Substitutions in an antibody Fv designed against a Rhodobacterales glyoxalase family protein

The target is the glyoxalase/bleomycin resistance protein/dioxygenase from Rhodobacterales.

Target sequence: MITGLDHINLQTVQLAAMVKWYDEVMHLHPGKRPAFPFDGAWLYAGDRPVIHVVEVADAPPPAADLALEHVAFRASGLPAFVRRLREGNHRHRLVQVPGVPIVQVNVWDPDGNHLHVDFDAAEADGQGFEIEPFRVSKIEA

Starting Fv, with the heavy chain (HC) and light chain (LC) each numbered sequentially: VH: QVQLQESGPGLVKPSQTLSLTCSFSGFSLTDMFVGVGWIRQPSGKGLEWLAYIAAEIPAFYNPSLKSRLTISKDTSKNQVSLKITSVTAADTAVYFCARRDNYYFSYWGQGTLVTVSS VL: DIQMTQSTSSLSASVGDRVTITCRASQRAYYTLAWYQQKPGKAVKLLIYYTSTLQSGVPSRFSGSGSGTDYTLTISSLQQEDFATYFCQQGSKGTFTFGQGTKLEIK

Predicted complex (target, then binder):
């Protein structure tokens, strides 16, 4: 029986930039990793290494064209997260999910991989955030 | 408490094989996050990494010395061994074993002096 | 092979001084950059890993910084027990190389 998603694996030609972005923006920190002879990082949410990054010689195909369009995380601390994105001038979009008490914060890592971080919509109350409505036309080809 | 200790012959004649053993405690090579490496230091000189070995990964060697090096492990005895073939005076050094974590050596032994002399 | 250069082989300083030791890598050192302390008759001690992360049990007067190819170890207020040789190290692509060492002598 599958009990959950264990991790994703990302290939990159810019390991240092990727690790820095996830560390500073997502608070997914580098930690313990097996003693592999190739460069990489395991990025931790708490005690779980949820993203494995491997440095490769040649750039993988652009993320924007892949069928696996995004990865999503659940989090708390929406105001602090948005502040980090604004202060660091990182691309982001806040979207209200229709019919569900969730606000998504959409972000793109240095390689253009799309992620969104989901927060309880109550965390947006009184914050004055610009939250866009969900747009079906951006999903259709 | 992590501890490592080197043992070796002290004196080796040129052209012979140098054999070293690292005995360690406080961790095990059943742990996929750690390895054991060998580093040497000639008198008054810098440090030179030789090899490392880990639980699930083939041994890896300094490319400049690879043809003369063999590292092996005995996981049940908490031991790692290094052999260096065809030694010369240039192999005279203090030899350290150390625990590898990620990209660094977190704990080191005290070192053992090996002299190559006729 | 990534070469690590510590251009200063020896430094003299007094107790209480702020000391900076530098290290240059021939290529970018990612999160593989570490600093070690070696005292005569003692095991080599890891001080800093990931360029700036302090190893457990290391006094907070030690700090590391740098990016790209240029890295520094700083001791903010030198103590008598800090007399030692200091090495930088990188570990990219499964291989390890060390700087030549900087011997810190306390006046």
């Amino acid at each position: 029986m599958i009990t959950g998603l264990d991790h994703i694996n990302l290939q990159t030609v810019q390991l240092a930039a990727m690790v820095k972005w996830y560390d500073e923006v997502m608070h997914l920190h580098p930690g313990k990793r097996p003693a592999f002879p190739f460069d990489g990082a395991w990025l931790y949410a708490g005690d779980r290494p949820v993203i494995h990054v491997v440095e490769v010689a040649d750039a993988p195909p652009p993320a924007a064209d892949l069928a696996l369009e995004h990865v999503a995380f659940r989090a708390s601390g929406l105001p602090a997260f948005v502040r980090r994105l604004r202060e660091g001038n990182h691309r982001h979009r806040l979207v209200q999910v229709p019919g569900v008490p969730i606000v998504q914060v959409n972000v793109w890592d240095p390689d253009g991989n799309h992620l969104h971080v989901d927060f309880d919509a109550a965390e947006a109350d009184g914050q004055g955030f610009e939250i866009e409505p969900f747009r079906v036309s951006k999903i259709e080809a | 408490q992590v501890q490592l200790q080197e043992s070796g012959p002290g004196l080796v004649k040129p052209s012979q094989t140098l054999s070293l053993t690292c005995s360690f405690s406080g961790f095990s090579l059943t742990d996929m996050f750690v390895g054991v490496g060998w580093i040497r230091q000639p008198s008054g000189k810098g440090l030179e990494w030789l090899a490392y070995i880990a639980a699930e990964i083939p041994a890896f060697y300094n490319p400049s010395l690879k043809s003369r090096l063999t590292i092996s492990k005995d996981t049940s005895k908490n031991q790692v061994s290094l052999k260096i073939t065809s030694v010369t005076a240039a192999d005279t050094a203090v030899y350290f074993c150390a625990r590898r974590d990620n990209y660094y050596f977190s704990y080191w032994g005290q070192g053992t002096l090996v002299t190559v002399s006729s | 092979d990534i070469q690590m250069t510590q251009s200063t082989s020896s430094l003299s300083a007094s107790v209480g001084d702020r000391v900076t030791i530098t290290c240059r890598a021939s290529q970018r050192a990612y999160y593989t950059l570490a600093w070690y302390q070696q005292k005569p008759g003692k095991a080599v001690k890891l001080l800093i890993y990931y360029t700036s992360t302090l190893q457990s049990g290391v006094p907070s007067r030690f700090s590391g910084s740098g990016s790209g190819t240029d890295y520094t170890l700083t001791i903010s207020s030198l103590q008598q027990e800090d007399f030692a040789t200091y090495f930088c190290q990188q570990g990219s692509k499964g291989t390890f190389t060390f700087g030549q060492g900087t011997k810190l002598e306390i006046k």

Every structure and outcome here comes from computational prediction, with nothing measured in a laboratory.

Assuming the starting Fv acquires HC p.Phe33Ile, HC p.Tyr103Ser and LC p.Lys93Tyr, the complex is predicted to be far less stable. Beforehand, HC Phe33 lies against target Lys32, Arg33, Pro34 and Trp42, HC Tyr103 hydrogen-bonds to target Arg33 and the Gly40 backbone, and the LC Lys93 backbone bonds to target Asp39. The variant cannot be placed reliably on the target, so its contacts are unknown. Removing the aromatic rings is a plausible cause, but no one substitution can be blamed. The starting Fv remains the working design.

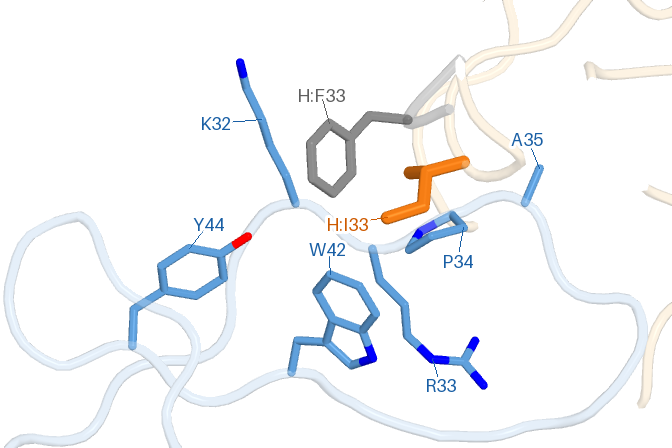
HC p.Phe33Ile, overlaid on the earlier pose near target Lys32, Arg33, Pro34 and Trp42, with the old side chain gray, the new one orange and target residues blue. Dashes in these pictures mark polar contacts in a single prediction; the discussion ignores those that don't recur across predictions.

The LC p.Tyr30Trp change seems to do little to predicted binding. In CDR-L1, the tyrosine rests against target Glu55 and hydrogen-bonds to it, whereas the tryptophan meets Val19 on a target helix. A polar contact is exchanged for a hydrophobic one, apparently of similar worth, and the working design keeps its tyrosine.

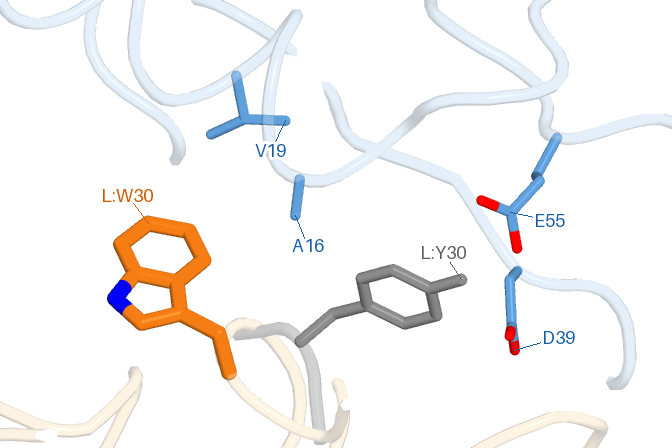
LC p.Tyr30Trp with target Ala16, Val19, Asp39 and Glu55.

Owing to HC p.Tyr52Met and LC p.Ser92Ile, the modelled complex weakens. HC Tyr52 in CDR-H2 only grazes target Ala35, Phe36 and Pro37, while LC Ser92 in CDR-L3 hydrogen-bonds to target Asp39. Isoleucine has no hydroxyl to offer that aspartate, which may matter, but the variant's pose is uncertain and the two effects cannot be separated. Neither substitution is kept.

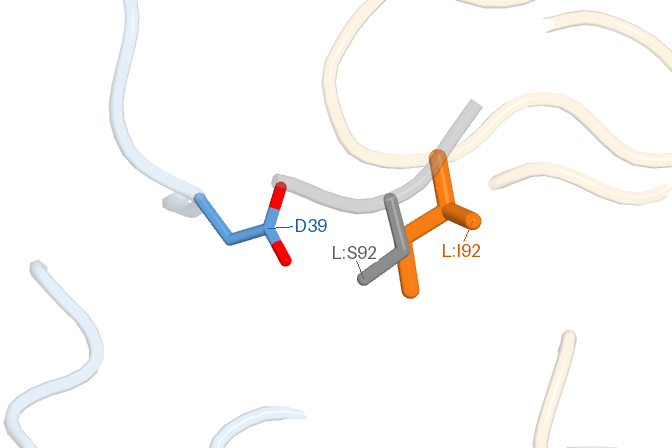
LC p.Ser92Ile beside target Asp39.

HC p.Tyr103Lys greatly weakens predicted binding. This variant isolates the CDR-H3 tyrosine that bonds to target Arg33 and the Gly40 backbone. No dependable pose emerges for the lysine, but it probably cannot reproduce the ring's shape and hydroxyl placement, and it would bring a positive charge toward the arginine. HC Tyr103 stays.

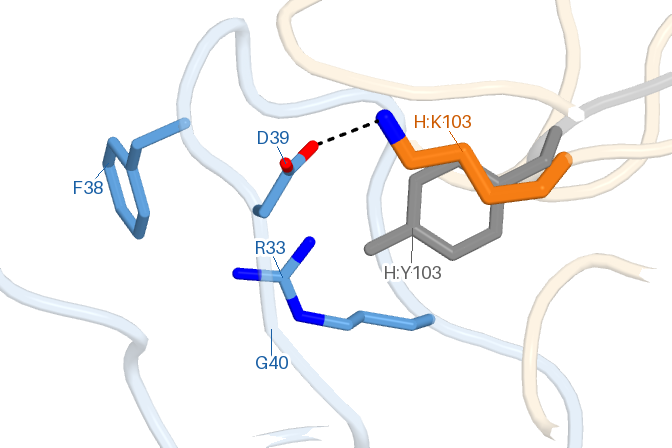
HC p.Tyr103Lys with target Arg33, Phe38, Asp39 and Gly40.

With HC p.Ile57Tyr in place, computed binding is stronger than for the working design. The CDR-H2 isoleucine covers target Pro34, Ala35 and Phe36, and the tyrosine shifts along that loop to Ala35, Phe36 and Pro37. Aromatic rings often sit well against proline and phenylalanine, which may explain the gain. Elsewhere, HC Tyr103 switches a hydrogen bond from target Arg33 to Asp39, LC Tyr30 gains contact with target Lys20 and a hydrogen bond to Asp23, and HC Arg100 leaves target Ala35. This variant becomes the working design.

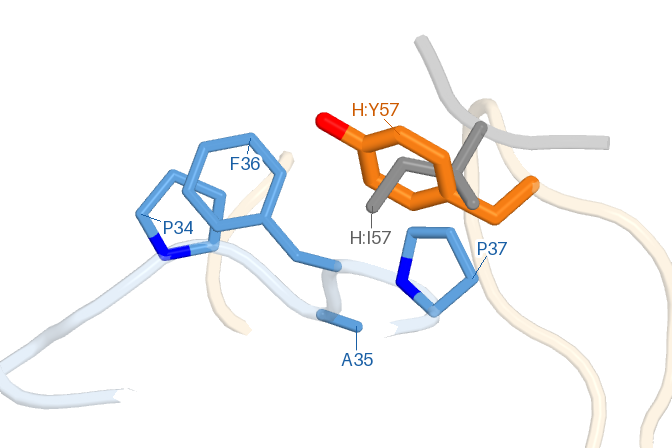
HC p.Ile57Tyr along target Pro34, Ala35, Phe36 and Pro37.

If HC p.Met32Ile, HC p.Asn102Asp and LC p.Tyr31Pro go ahead, the working design is expected to be outperformed as a binder. HC Ile32 in CDR-H1 keeps the methionine's contact with target Pro34 and adds a main-chain hydrogen bond to the Ala35 backbone. In CDR-H3, the asparagine's bond to the target Gly31 backbone gives way to HC Asp102 lying against target Arg33 in a salt bridge. LC Pro31 retains target Val19 but lacks the tyrosine's reach to Pro30 and Ala41.

Around these sites, HC Arg100 returns to target Ala35 and bonds to the Phe36 backbone, and HC Tyr103 switches back from target Asp39 to Arg33. HC Tyr57 loses target Ala35, and LC Tyr30 its bond to target Asp23. The salt bridge is an attractive explanation, although this variant alone cannot assign credit. All three substitutions are carried forward.

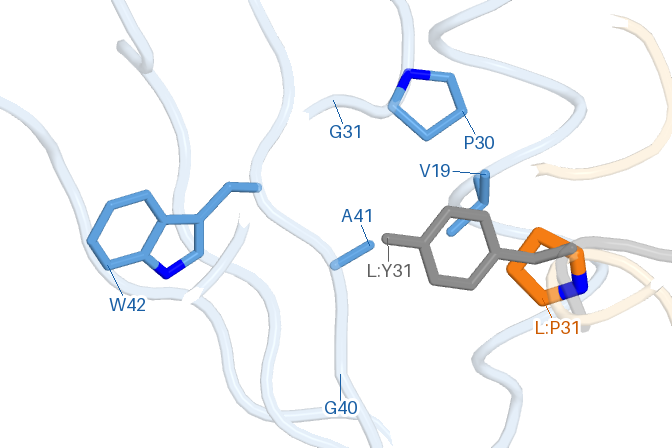
LC p.Tyr31Pro with target Val19, Pro30, Ala41 and their neighbours.

Assuming the binder takes on LC p.Tyr50Ser, the complex is predicted to be less stable. The CDR-L2 tyrosine lies over target Pro30 and Gly31 and hydrogen-bonds to the Gly31 backbone. Serine also has a hydroxyl, but seems too short to deliver it and makes no lasting contact. LC Tyr30 and LC Pro31 also lose target Lys20 and Val19, respectively, while target Arg33 loses its bond to HC Tyr103 and has the like-charged HC Arg100 close by. The tyrosine is retained.

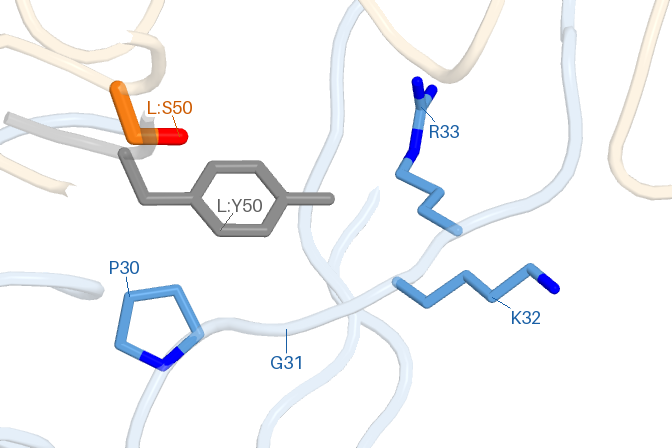
LC p.Tyr50Ser with target Pro30, Gly31, Lys32 and Arg33.

The HC p.Asp102Asn change seems to hurt predicted binding badly. Restoring asparagine trades the salt bridge with target Arg33 for the earlier bond to the Gly31 backbone. HC Tyr103 also loses its bond to that arginine, although HC Tyr57 regains target Ala35. Since aspartate and asparagine are nearly the same size, this single reversal points to the negative charge as important, and suggests it contributed to the earlier triple substitution. HC Asp102 stays.

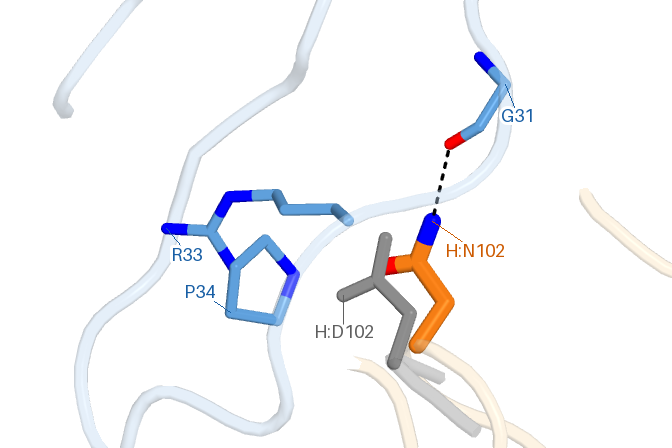
HC p.Asp102Asn with target Gly31, Arg33 and Pro34.

After HC p.Phe60Val, the modelled complex holds together about as well as before. The CDR-H2 phenylalanine touches target Pro37, and the smaller valine has no consistent partner on the target. The contact appears dispensable, perhaps because HC Tyr57 also covers that proline. The working design is unchanged.

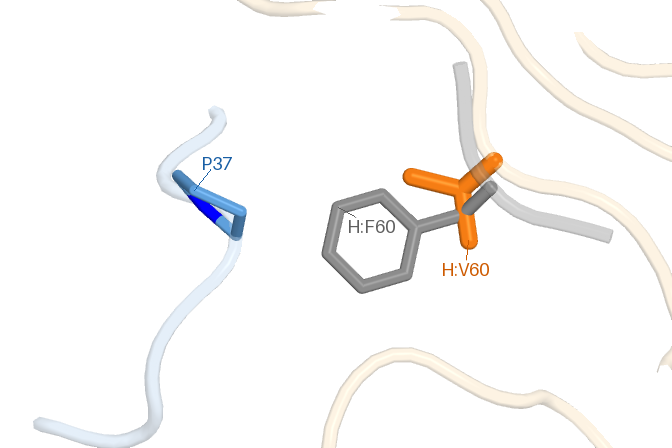
HC p.Phe60Val beside target Pro37.

HC p.Ala54Thr together with HC p.Phe60Val improves predicted binding. The valine again gives up target Pro37, and HC Thr54, also in CDR-H2, only brushes target Ala35, as the alanine does. Because the valine alone makes little difference, the gain probably comes from the threonine or from the pairing, but the contacts do not explain it. Both substitutions enter the working design.

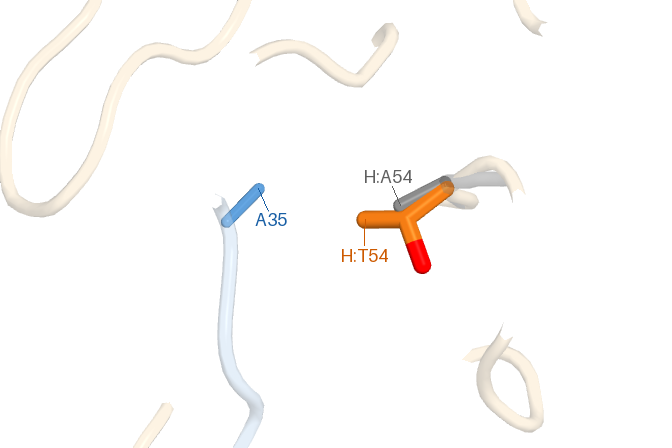
HC p.Ala54Thr beside target Ala35.

With HC p.Ala59Pro and LC p.Pro31Phe in place, computed binding is weaker than for the working design. HC position 59 has no stable target contact with either side chain. LC Phe31 extends beyond target Val19 to Leu15, Pro30 and Ala41, but its neighbour LC Tyr30 loses target Val19. HC Tyr103 settles against target Arg33, which also has HC Arg100 close by. The larger ring may displace its neighbour, or the new proline may strain CDR-H2. Broader contact at one position does not guarantee a gain, and the pair is set aside.

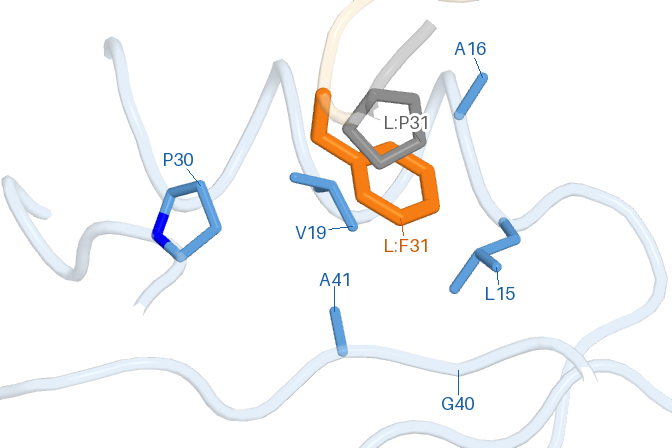
LC p.Pro31Phe with target Leu15, Val19, Pro30, Ala41 and nearby residues.

If HC p.Arg100Tyr and LC p.Tyr30Trp go ahead, the working design is expected to remain much the better binder. HC Tyr100 in CDR-H3 preserves contact with target Ala35 but lacks the arginine's hydrogen bond to the Phe36 backbone, and HC Tyr103 loses its bond to target Arg33. LC Tyr30 by now lies along target Ala16, Val19 and Lys20, and tryptophan drops the lysine contact. The tryptophan's earlier neutrality casts suspicion on the HC substitution, though that comparison involved a different design with different contacts. Neither is adopted.

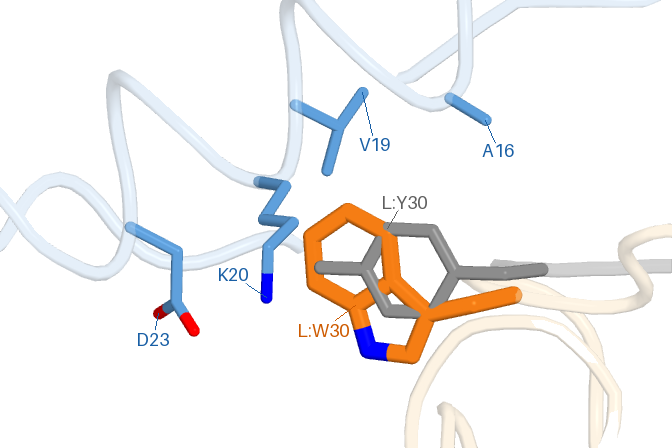
LC p.Tyr30Trp with target Ala16, Val19, Lys20 and Asp23.

Assuming the binder acquires HC p.Phe33Gln and LC p.Lys93Tyr, the complex is predicted to be much less stable. The glutamine in CDR-H1 keeps target Pro34 and forms a main-chain bond to the Ala35 backbone, but gives up the ring's contacts with target Lys32, Arg33 and Trp42. LC Tyr93 in CDR-L3 preserves the backbone bond to target Asp39. Lost aromatic packing is the more visible cause, although neither substitution is tested alone. The working design stands.

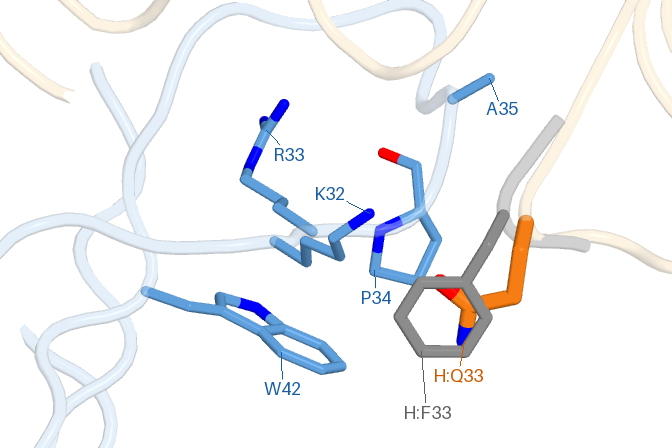
HC p.Phe33Gln with target Lys32, Arg33, Pro34, Ala35 and Trp42.

The combination of LC p.Tyr30Trp and LC p.Tyr50Leu seems to hurt modelled binding. The tryptophan again holds target Ala16 and Val19 without Lys20. The leucine merely skims target Gly31, losing the backbone hydrogen bond and the Pro30 contact, and LC Pro31 comes away from target Val19. HC Arg100 gains a bond to the target Ala35 backbone but approaches Arg33, against which HC Tyr103 now rests. Read alongside the serine variant, this suggests LC position 50 benefits from having both reach and a hydroxyl. Both tyrosines stay.

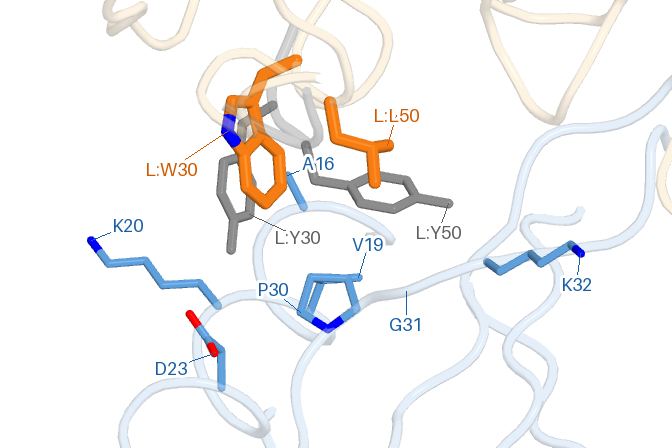
LC p.Tyr30Trp and LC p.Tyr50Leu with target residues including Ala16, Val19, Lys20, Pro30 and Gly31.

Owing to HC p.Asp102Leu, LC p.Lys93Tyr and LC p.Gly94Asn, the predicted complex weakens sharply. The leucine still touches target Arg33 but cannot form a salt bridge. LC Tyr93 keeps its backbone bond and spreads over target Pro37, Phe38 and Asp39, while LC Asn94 loses the glycine's faint contact with target Pro37 and Asp39. HC Thr54 and HC Tyr57 close on target Ala35, and LC Pro31 reaches target Ala16. Against that, HC Arg100 loses target Ala35 and the Phe36 backbone bond, and LC Tyr50 its bond to target Gly31. The extra packing apparently cannot offset the lost polar interactions, consistent with the asparagine reversal. None of these substitutions is kept.

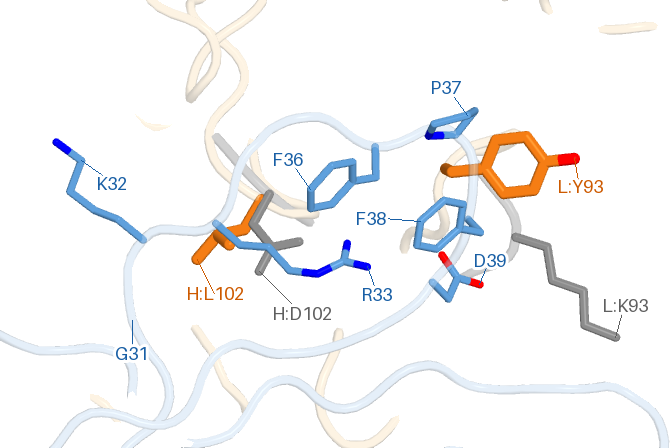
LC p.Lys93Tyr and HC p.Asp102Leu near target Arg33, Pro37, Phe38 and Asp39, with the earlier binder overlaid on the new pose.

HC p.Phe33Trp with LC p.Tyr30Arg greatly weakens computed binding. The tryptophan meets the same target residues as the phenylalanine: Lys32, Arg33, Pro34 and Trp42. LC Arg30 abandons target Ala16, Val19 and Lys20 to form salt bridges with Asp39 and Glu55. HC Tyr103 gains packing against target Arg33 and a bond to Asp39, while HC Arg100 nears the like charge of target Arg33. The new ion pairs may not repay the lost helix contact, or the bulkier ring may fit less well; the contacts do not settle which. The variant is not carried forward.

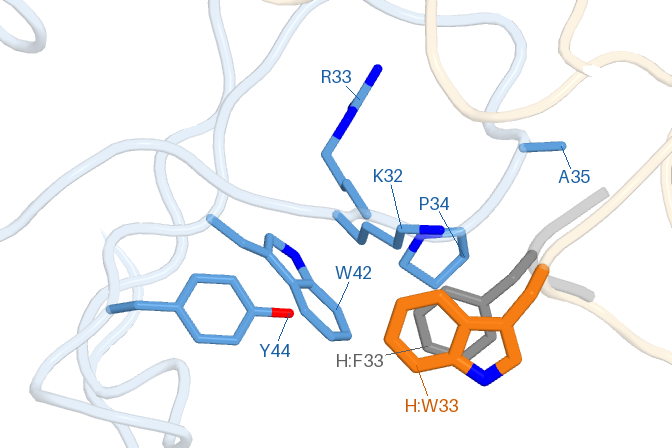
HC p.Phe33Trp with target Lys32, Arg33, Pro34, Ala35, Trp42 and Tyr44.

The best design of the series carries HC p.Met32Ile, HC p.Ala54Thr, HC p.Ile57Tyr, HC p.Phe60Val, HC p.Asn102Asp and LC p.Tyr31Pro. It is predicted to bind far better than the starting Fv, and its interface is modelled with confidence.

Its sequence: VH: QVQLQESGPGLVKPSQTLSLTCSFSGFSLTDIFVGVGWIRQPSGKGLEWLAYITAEYPAVYNPSLKSRLTISKDTSKNQVSLKITSVTAADTAVYFCARRDDYYFSYWGQGTLVTVSS VL: DIQMTQSTSSLSASVGDRVTITCRASQRAYPTLAWYQQKPGKAVKLLIYYTSTLQSGVPSRFSGSGSGTDYTLTISSLQQEDFATYFCQQGSKGTFTFGQGTKLEIK

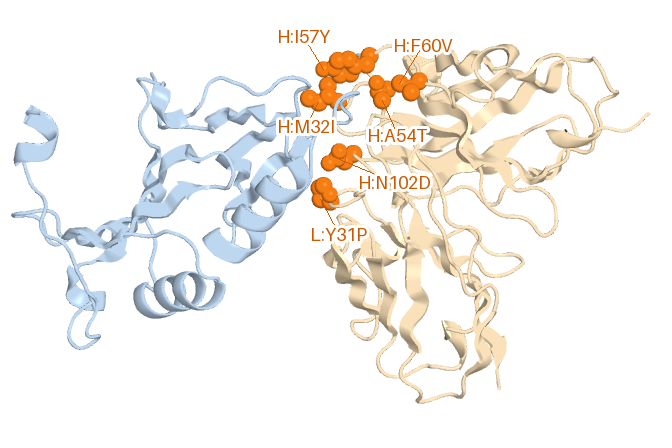
The whole final complex, with the target pale blue, the binder pale orange and side chains that differ from the start as orange spheres.

The predictions favor a binder that grips the target stretch from Pro30 to Trp42, with Arg33 at the centre. The clearest preferences are a negative side chain at HC 102 to pair with that arginine, tyrosine at HC 103 to bond to it and the target Gly40 backbone, tyrosine at HC 57 over target Phe36 and Pro37, and tyrosine at LC 50 to reach the target Gly31 backbone. Combined substitutions give less direct support to phenylalanine at HC 33 against target Pro34 and Trp42, arginine at HC 100 for the target Phe36 backbone, and threonine at HC 54. HC Ile32 and LC Lys93 supply backbone bonds, and LC Arg28, LC Tyr30 and LC Pro31 cover the target helix at Ala16, Val19 and Lys20, though their individual worth is less certain. HC 60 tolerates a smaller side chain.

The predictions disfavor neutralizing HC 102, placing lysine at HC 103 and shortening LC 50, and every variant that replaces HC Phe33 fares far worse. They also argue against accepting extra packing or new salt bridges elsewhere at the expense of these established contacts.